The surface covered by this nanobody lay mostly across the strands of a MORN repeat-containing protein from Actinomycetes, reaching into the loops beside them. It mixed aromatic side chains and a methionine, which offer greasy packing, with charged and polar groups that favor hydrogen-bond partners.

Target sequence: MRTRARVGIVAAMATVLVGATSTAAYADYYTSGCRNAYNDSGGLDCWVMFWKDGIALGGGEFHAYGEHLFAYDSWADGRGVYVGATWWEGSYKHSNGFKLTSGANTSRTLDLGNIPEGTSVTFTSCQTDDGALLNCRTQTARA

Starting nanobody: QVQLQESGGGLVQPGGSLRLSCAASGTIVRETSMGWYRQAPGKERELVASIFVSGGTAYAESVEGRFTISRDNVKNTLYLQMNSLKPEDTAMYYCRDFKHHSWGQGTQVTVSS

Here is the predicted structure of the unmutated complex.
Amino acid sequence: MRTRARVGIVAAMATVLVGATSTAAYADYYTSGCRNAYNDSGGLDCWVMFWKDGIALGGGEFHAYGEHLFAYDSWADGRGVYVGATWWEGSYKHSNGFKLTSGANTSRTLDLGNIPEGTSVTFTSCQTDDGALLNCRTQTARA
Amino acid sequence: QVQLQESGGGLVQPGGSLRLSCAASGTIVRETSMGWYRQAPGKERELVASIFVSGGTAYAESVEGRFTISRDNVKNTLYLQMNSLKPEDTAMYYCRDFKHHSWGQGTQVTVSS
Repeated sequence: MRTRARVGIVAAMATVLVGATSTAAYADYYTSGCRNAYNDSGGLDCWVMFWKDGIALGGGEFHAYGEHLFAYDSWADGRGVYVGATWWEGSYKHSNGFKLTSGANTSRTLDLGNIPEGTSVTFTSCQTDDGALLNCRTQTARA
Repeated sequence: QVQLQESGGGLVQPGGSLRLSCAASGTIVRETSMGWYRQAPGKERELVASIFVSGGTAYAESVEGRFTISRDNVKNTLYLQMNSLKPEDTAMYYCRDFKHHSWGQGTQVTVSS
């Protein structure tokens, strides 16, 4: 499953002329999708990639096999990538994630631990800006 | 250690086609997300196509519908089929394993009349 949609413009705050922090590198669209996991019967992998003016900025993935999150950064624009997962085991809500805040060509993997087979996992990936989460895309994956 | 070897570039007329190959060792192409980047003179490297662990793909708007990324898990090789080539596709093309910050030496694609 594959989706392309334009990211809504979240109140872009342009600070000009006085040396204030720039916000010009917001994504203007993302590509995303989910697909049955190759090596995990019943699992569903999902991904998001953020783009600005045809340039890939980075992205995030949920991998059902091994139950981990992966984030990568493809462009040195001062922005990072957030990935997060939320799921329920009975009445207990589990949540884990991370921000990849370094420059271009970096990546990180986070092991979510054991998630029962077939569990729906709410996967969210966002851009980051100085700790804030922007342009978030949420999809339903499955462990 | 990961090693990537690109090949298949060359000089081609506008509208022509090329298929790039990226032979990988030290990594298994099916088990990692990978992509093709390009870099024109004086410009930054930019991602043009990616393939995710699941087999899902994403393309830059400028190449969507013309380029196709794929992989051969037996040969452990990543491919980029480039059709309907345009002068603006002229660049050095590189493959990358997103989990490892490895680059190959690249292969030159020149689209010129």

Nothing here was made or assayed, so all structures and effects on binding are predictions. Residues are numbered sequentially along each chain, not by an antibody scheme. Each step changed the nanobody and was compared with the current lead, the best design up to that point.

The first step combined R30Y, F52I and H101G, and was far inferior to the starting design by the score. In CDR1, Arg30 had rested on the target's Tyr38. Phe52 in CDR2 had covered the target's Trp47, Met49 and Glu61, while His101 in CDR3 had hydrogen bonded to the backbone of its Asn105 and Ser107. The variant could not be placed reliably, leaving the cause open.

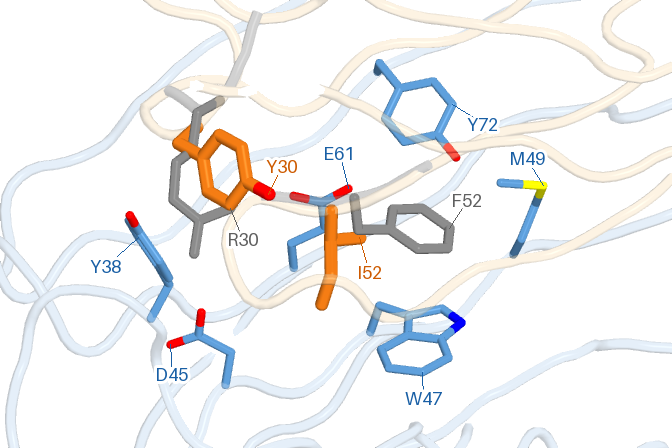
F52I and R30Y near the target's Tyr38, Trp47 and Met49, with old side chains gray, new ones orange and target residues blue. Each close-up shows one of several predicted models, with close polar atoms joined by dashes; the text counts only contacts that most of the models share.

Pairing A58N with H101G also gave a far inferior design. Ala58 in CDR2 had only grazed the target, near Thr31, Met49 and Trp51. Asparagine added an amide there while glycine removed the histidine ring, but with no dependable model of the complex, their effects could not be separated.

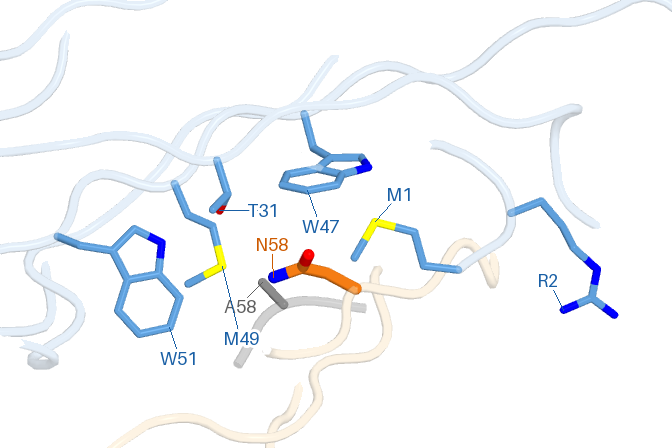
A58N beside the target's Thr31, Trp47, Met49 and Trp51.

S54V, G56Q and R96K together scored far below the current lead. In CDR2, Ser54 had sat against the target's Arg35 and Asp45, and Gly56 had brushed its Arg35 and Trp47. Arg96 in CDR3 had leaned on the target's Asn105. No clear binding mode emerged, and added bulk in CDR2 was one possible reason.

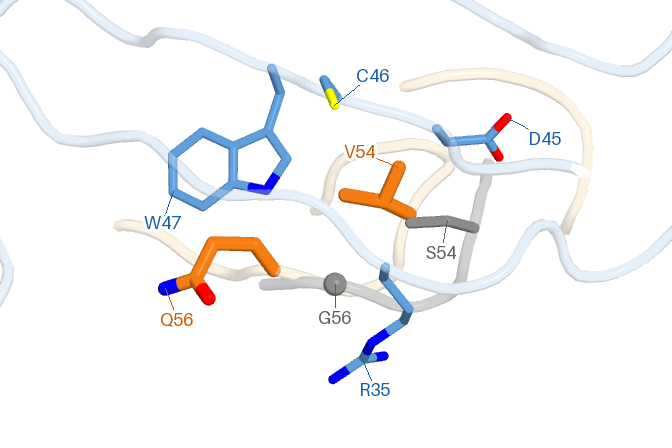
S54V and G56Q with the target's Arg35, Asp45 and Trp47.

On its own, S54F was far inferior by the score, and its position on the target was uncertain. A small hydroxyl beside the target's charged Arg35 and Asp45 had become a large nonpolar ring, probably a poor match in both size and chemistry.

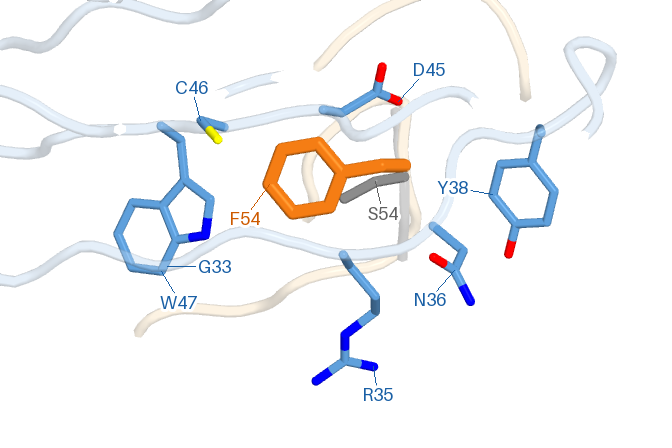
S54F next to the target's Arg35 and Asp45.

Next came R30Y, F52I and A58N, a combination that proved superior and became the current lead. Tyr30 took over the packing on the target's Tyr38, and Ile52 kept the target's Trp47 and Glu61 but let go of Met49. Asn58 now touched that methionine and hydrogen bonded to the target's Thr31 and Trp47, as suits an amide able to both donate and accept. A few neighboring contacts went, including Val53 against the target's His63.

The new hydrogen bonds were a plausible source of the gain, though no substitution was isolated. All three had appeared earlier alongside H101G, so the effect of a substitution evidently depended on its company.

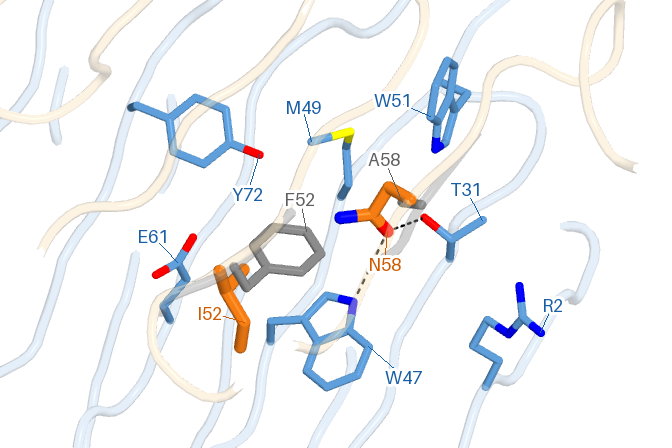
F52I and A58N among the target's Thr31, Trp47, Met49 and Glu61.

With S33Y, F98Q and H101T, the score fell far below that of the new lead. Ser33 in CDR1 had hydrogen bonded to the target's Glu61, Phe98 in CDR3 had nestled against its Phe70 and Tyr72, and His101 had engaged its Asn105 to Ser107 stretch. The modelled complex became unreliable, perhaps through crowding at position 33 or the loss of aromatic packing at 98.

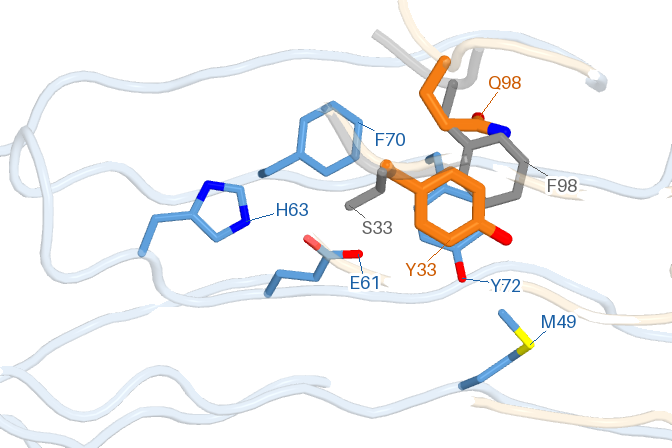
F98Q and S33Y, overlaid on the earlier design's pose, with the target's Glu61, Phe70 and Tyr72.

N58Q was a far inferior design, with no trustworthy placement. Glutamine carries the same amide as asparagine, one carbon farther out. That suggested the bonds to the target's Thr31 and Trp47 depended on reach as well as chemistry.

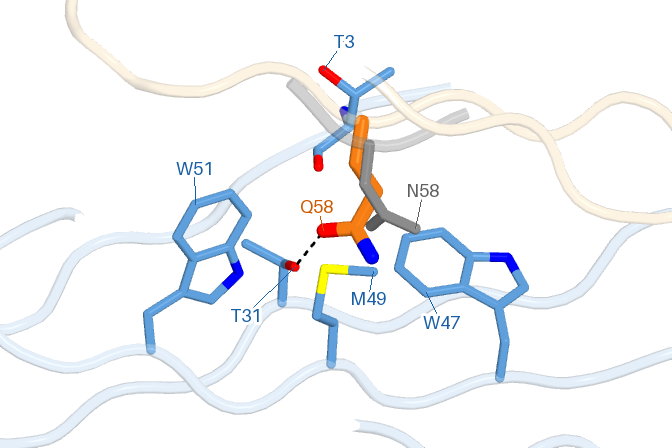
N58Q facing the target's Thr31 and Trp47.

After G56V, the design again ranked far below the current lead and had no convincing fit to the target. Gly56 had made only glancing contact with the target's Arg35 and Trp47. Glycine allows backbone turns that branched valine resists, so the loss may have reflected loop shape or limited room.

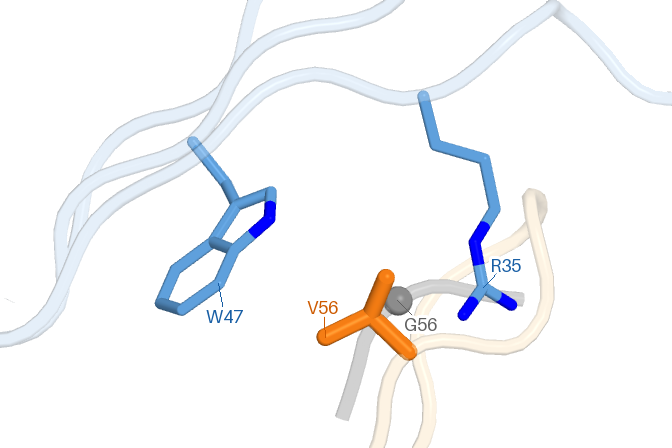
G56V near the target's Arg35 and Trp47.

The score put S50I far behind as well. Ser50 in CDR2 had hardly reached the target's Met49, and isoleucine might seem a natural partner for methionine. Yet the complex could not be modelled with confidence, hinting that a light contact did not mean there was space to fill.

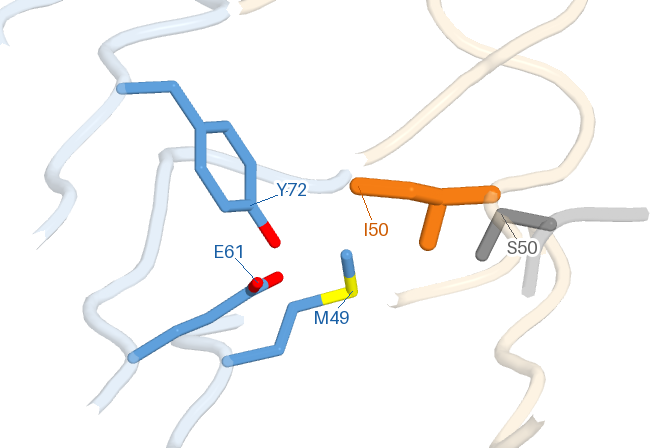
S50I alongside the target's Met49, Glu61 and Tyr72.

I52G with S54Y came out far inferior, its binding mode unresolved. Glycine removed the side chain that had covered the target's Trp47 and Glu61. Tyrosine put a ring where Ser54 had fitted against the target's Arg35 and Asp45, with a backbone hydrogen bond to the arginine. Either could have been responsible.

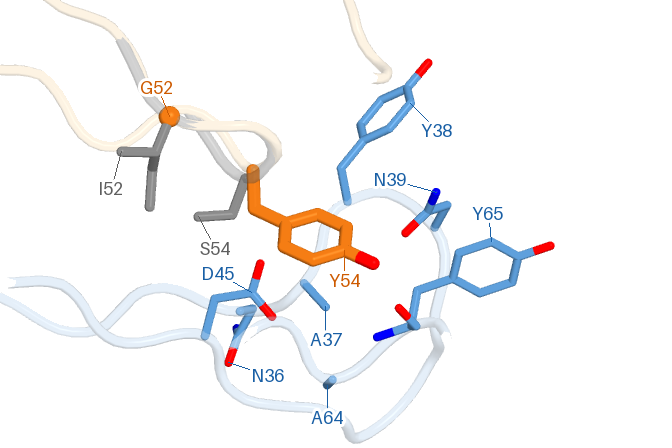
S54Y and I52G, superimposed on the earlier design's pose, with the target's Tyr38, Asp45 and Tyr65.

Combining S33G and Y59S gave another far inferior score and no settled arrangement on the target. Ser33 lost the hydroxyl available to the target's Glu61, whereas Tyr59 in CDR2 had merely skimmed its Arg4 and Trp51. The old contacts made position 33 the likelier cause.

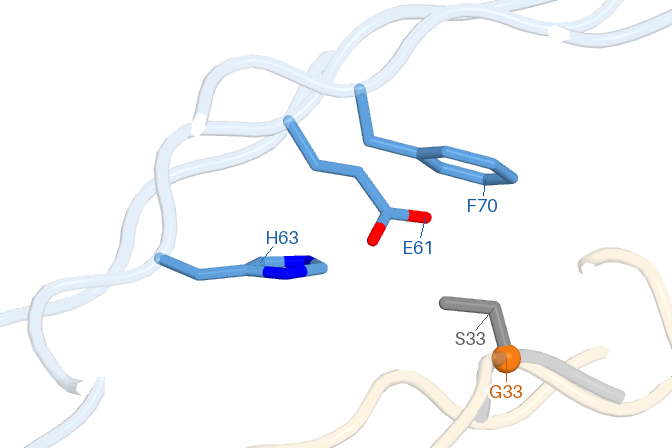
S33G, set on the earlier design's pose, with the target's Glu61, His63 and Phe70.

Y59A was about level with the current lead, which stayed in place. Alanine still brushed the target's Trp51, and the nanobody's framework Asn73 gained a hydrogen bond to the target's Tyr38. The ring at position 59 apparently contributed little.

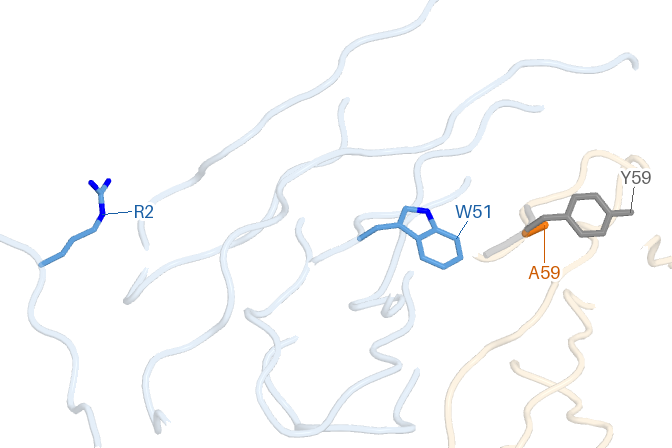
Y59A close to the target's Arg2 and Trp51.

The step that joined S33T to H101G was superior by the score, and both were carried forward. Threonine kept the hydrogen bond to the target's Glu61 while adding a methyl group. Gly101 gave up histidine's contacts and made no steady ones of its own, but the nanobody's Arg96 gained a hydrogen bond to the target's Asn105, and its Asn73 gained one to Tyr38. His101 was therefore dispensable in this setting, though the credit could not be divided between the substitutions.

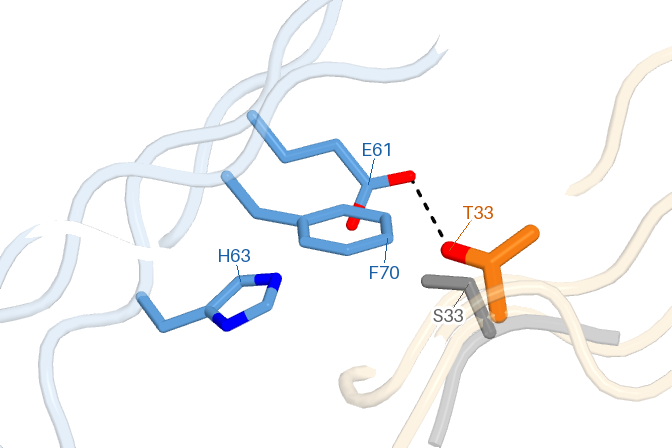
S33T with the target's Glu61, His63 and Phe70.

N58A and G101H, both returns to starting residues, were together far inferior to that lead. Ala58 still touched the target's Met49 but lost the hydrogen bonds to its Thr31 and Trp47. His101 recovered its bonds to the target's Asn105 and Ser107, while Arg96 lost one to Asn105. Since histidine had served in earlier leads, the missing amide at 58 seemed the larger problem.

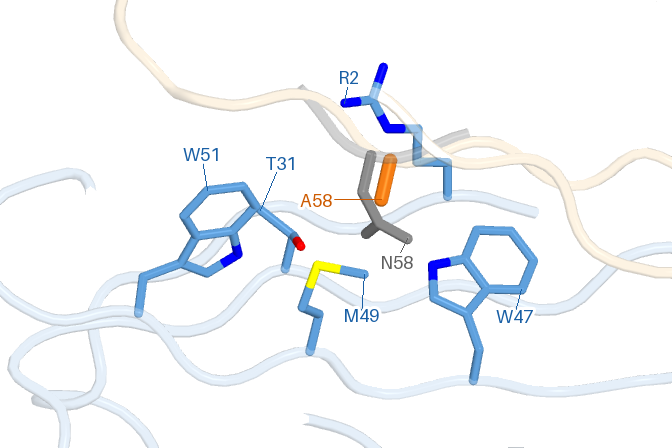
N58A amid the target's Thr31, Trp47 and Met49.

S50L, S54Y and R96T scored far lower than the current lead and yielded no credible complex. Two small serines grew at positions where bulk had already fared poorly, and threonine was probably too short to reproduce Arg96's hydrogen bonds to the target's Asn105.

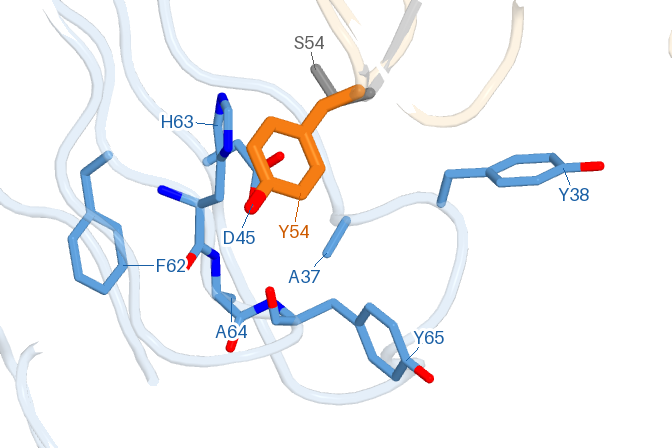
S54Y, placed on the earlier design's pose, with the target's Tyr38, Asp45 and His63.

A design carrying I52W and Y59I was likewise far inferior, and its orientation was left in doubt. Position 59 had scarcely met the target's Trp51 and had tolerated alanine. Tryptophan may have been too large for Ile52's place against the target's Trp47 and Glu61, though a branched residue at 59 could also have hurt.

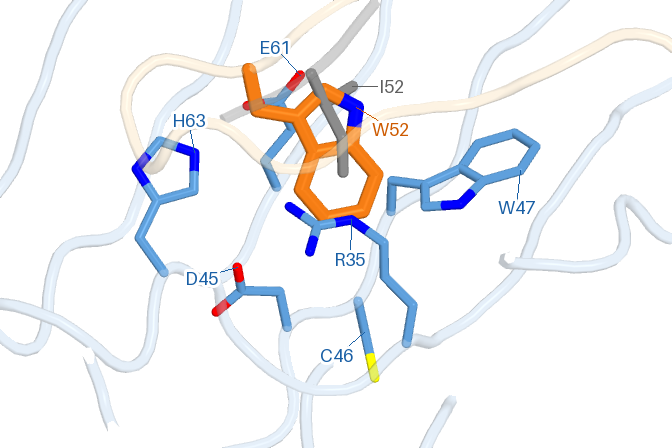
I52W beside the target's Trp47, Glu61 and His63.

T33D, S54L and F98D made a far inferior trio, again without a reliable model. Aspartate at 33 would face the like charge of the target's Glu61, and leucine enlarged position 54 beside its Arg35 and Asp45. Aspartate at 98 swapped a ring for a charge next to the target's Phe70 and Tyr72. Any of these might have sufficed.

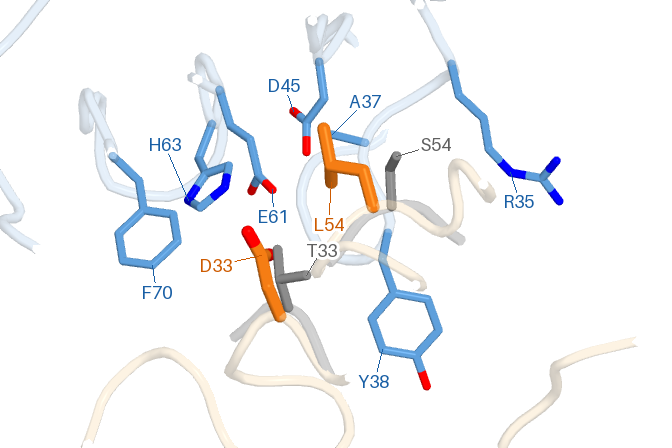
S54L and T33D, mapped onto the earlier design's pose, with the target's Arg35, Asp45 and Glu61.

Y30F was superior by the score and became the current lead. Only a hydroxyl was removed, and the ring still lay against the target's Tyr38. Elsewhere, Arg96 formed a salt bridge with the target's Asp73, and the Gly101 backbone and framework Trp103 hydrogen bonded to its Asn105, while Glu44 left the target's Trp75. The local contact did not explain the gain, which may have come from a small shift in how the nanobody sat.

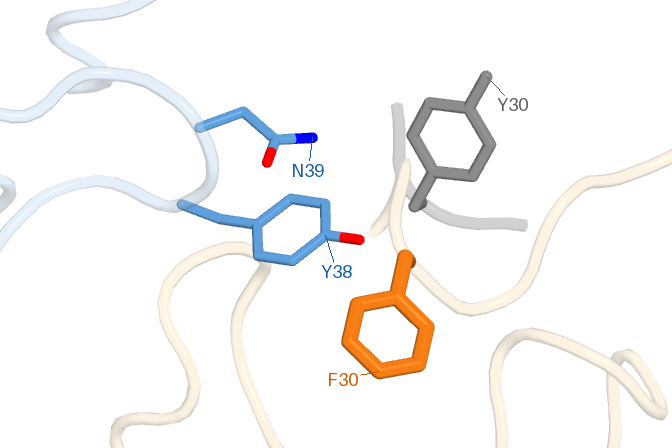
Y30F by the target's Tyr38 and Asn39.

That design was the best overall, far superior to the start by the score and with a confidently predicted interface. It carried R30F, S33T, F52I, A58N and H101G.

Final nanobody: QVQLQESGGGLVQPGGSLRLSCAASGTIVFETTMGWYRQAPGKERELVASIIVSGGTNYAESVEGRFTISRDNVKNTLYLQMNSLKPEDTAMYYCRDFKHGSWGQGTQVTVSS

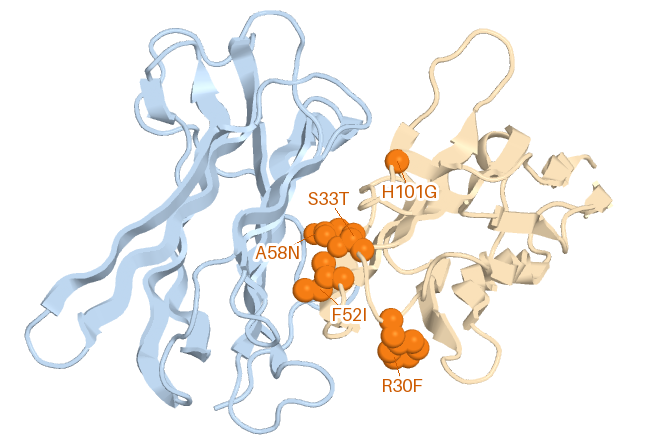
The final complex, with the target pale blue, the nanobody pale orange and the side chains that differ from the start as orange spheres.

For this target, the predictions favor nonpolar packing combined with short, precisely placed polar groups. The preferred nanobody had Phe30 on the target's Tyr38, Ile52 on its Trp47, and Phe98 against its Phe70 and Tyr72, with framework Leu47 covering its Met49 and Trp51. Among polar contacts, the best supported was Asn58 to the target's Thr31 and Trp47. A small hydroxyl at 33 suited the target's Glu61, and Arg96 reached its Asp73 and Asn105, although positions 33, 52, 96 and 98 were never changed alone.

The predictions argue against enlarging the nanobody's Ser50, Ser54 or Gly56, lengthening Asn58, or putting an acid opposite the target's Glu61. Its position 59 could do without a ring, while glycine at 101 was favored only in a design that also held Thr33 and the earlier gains.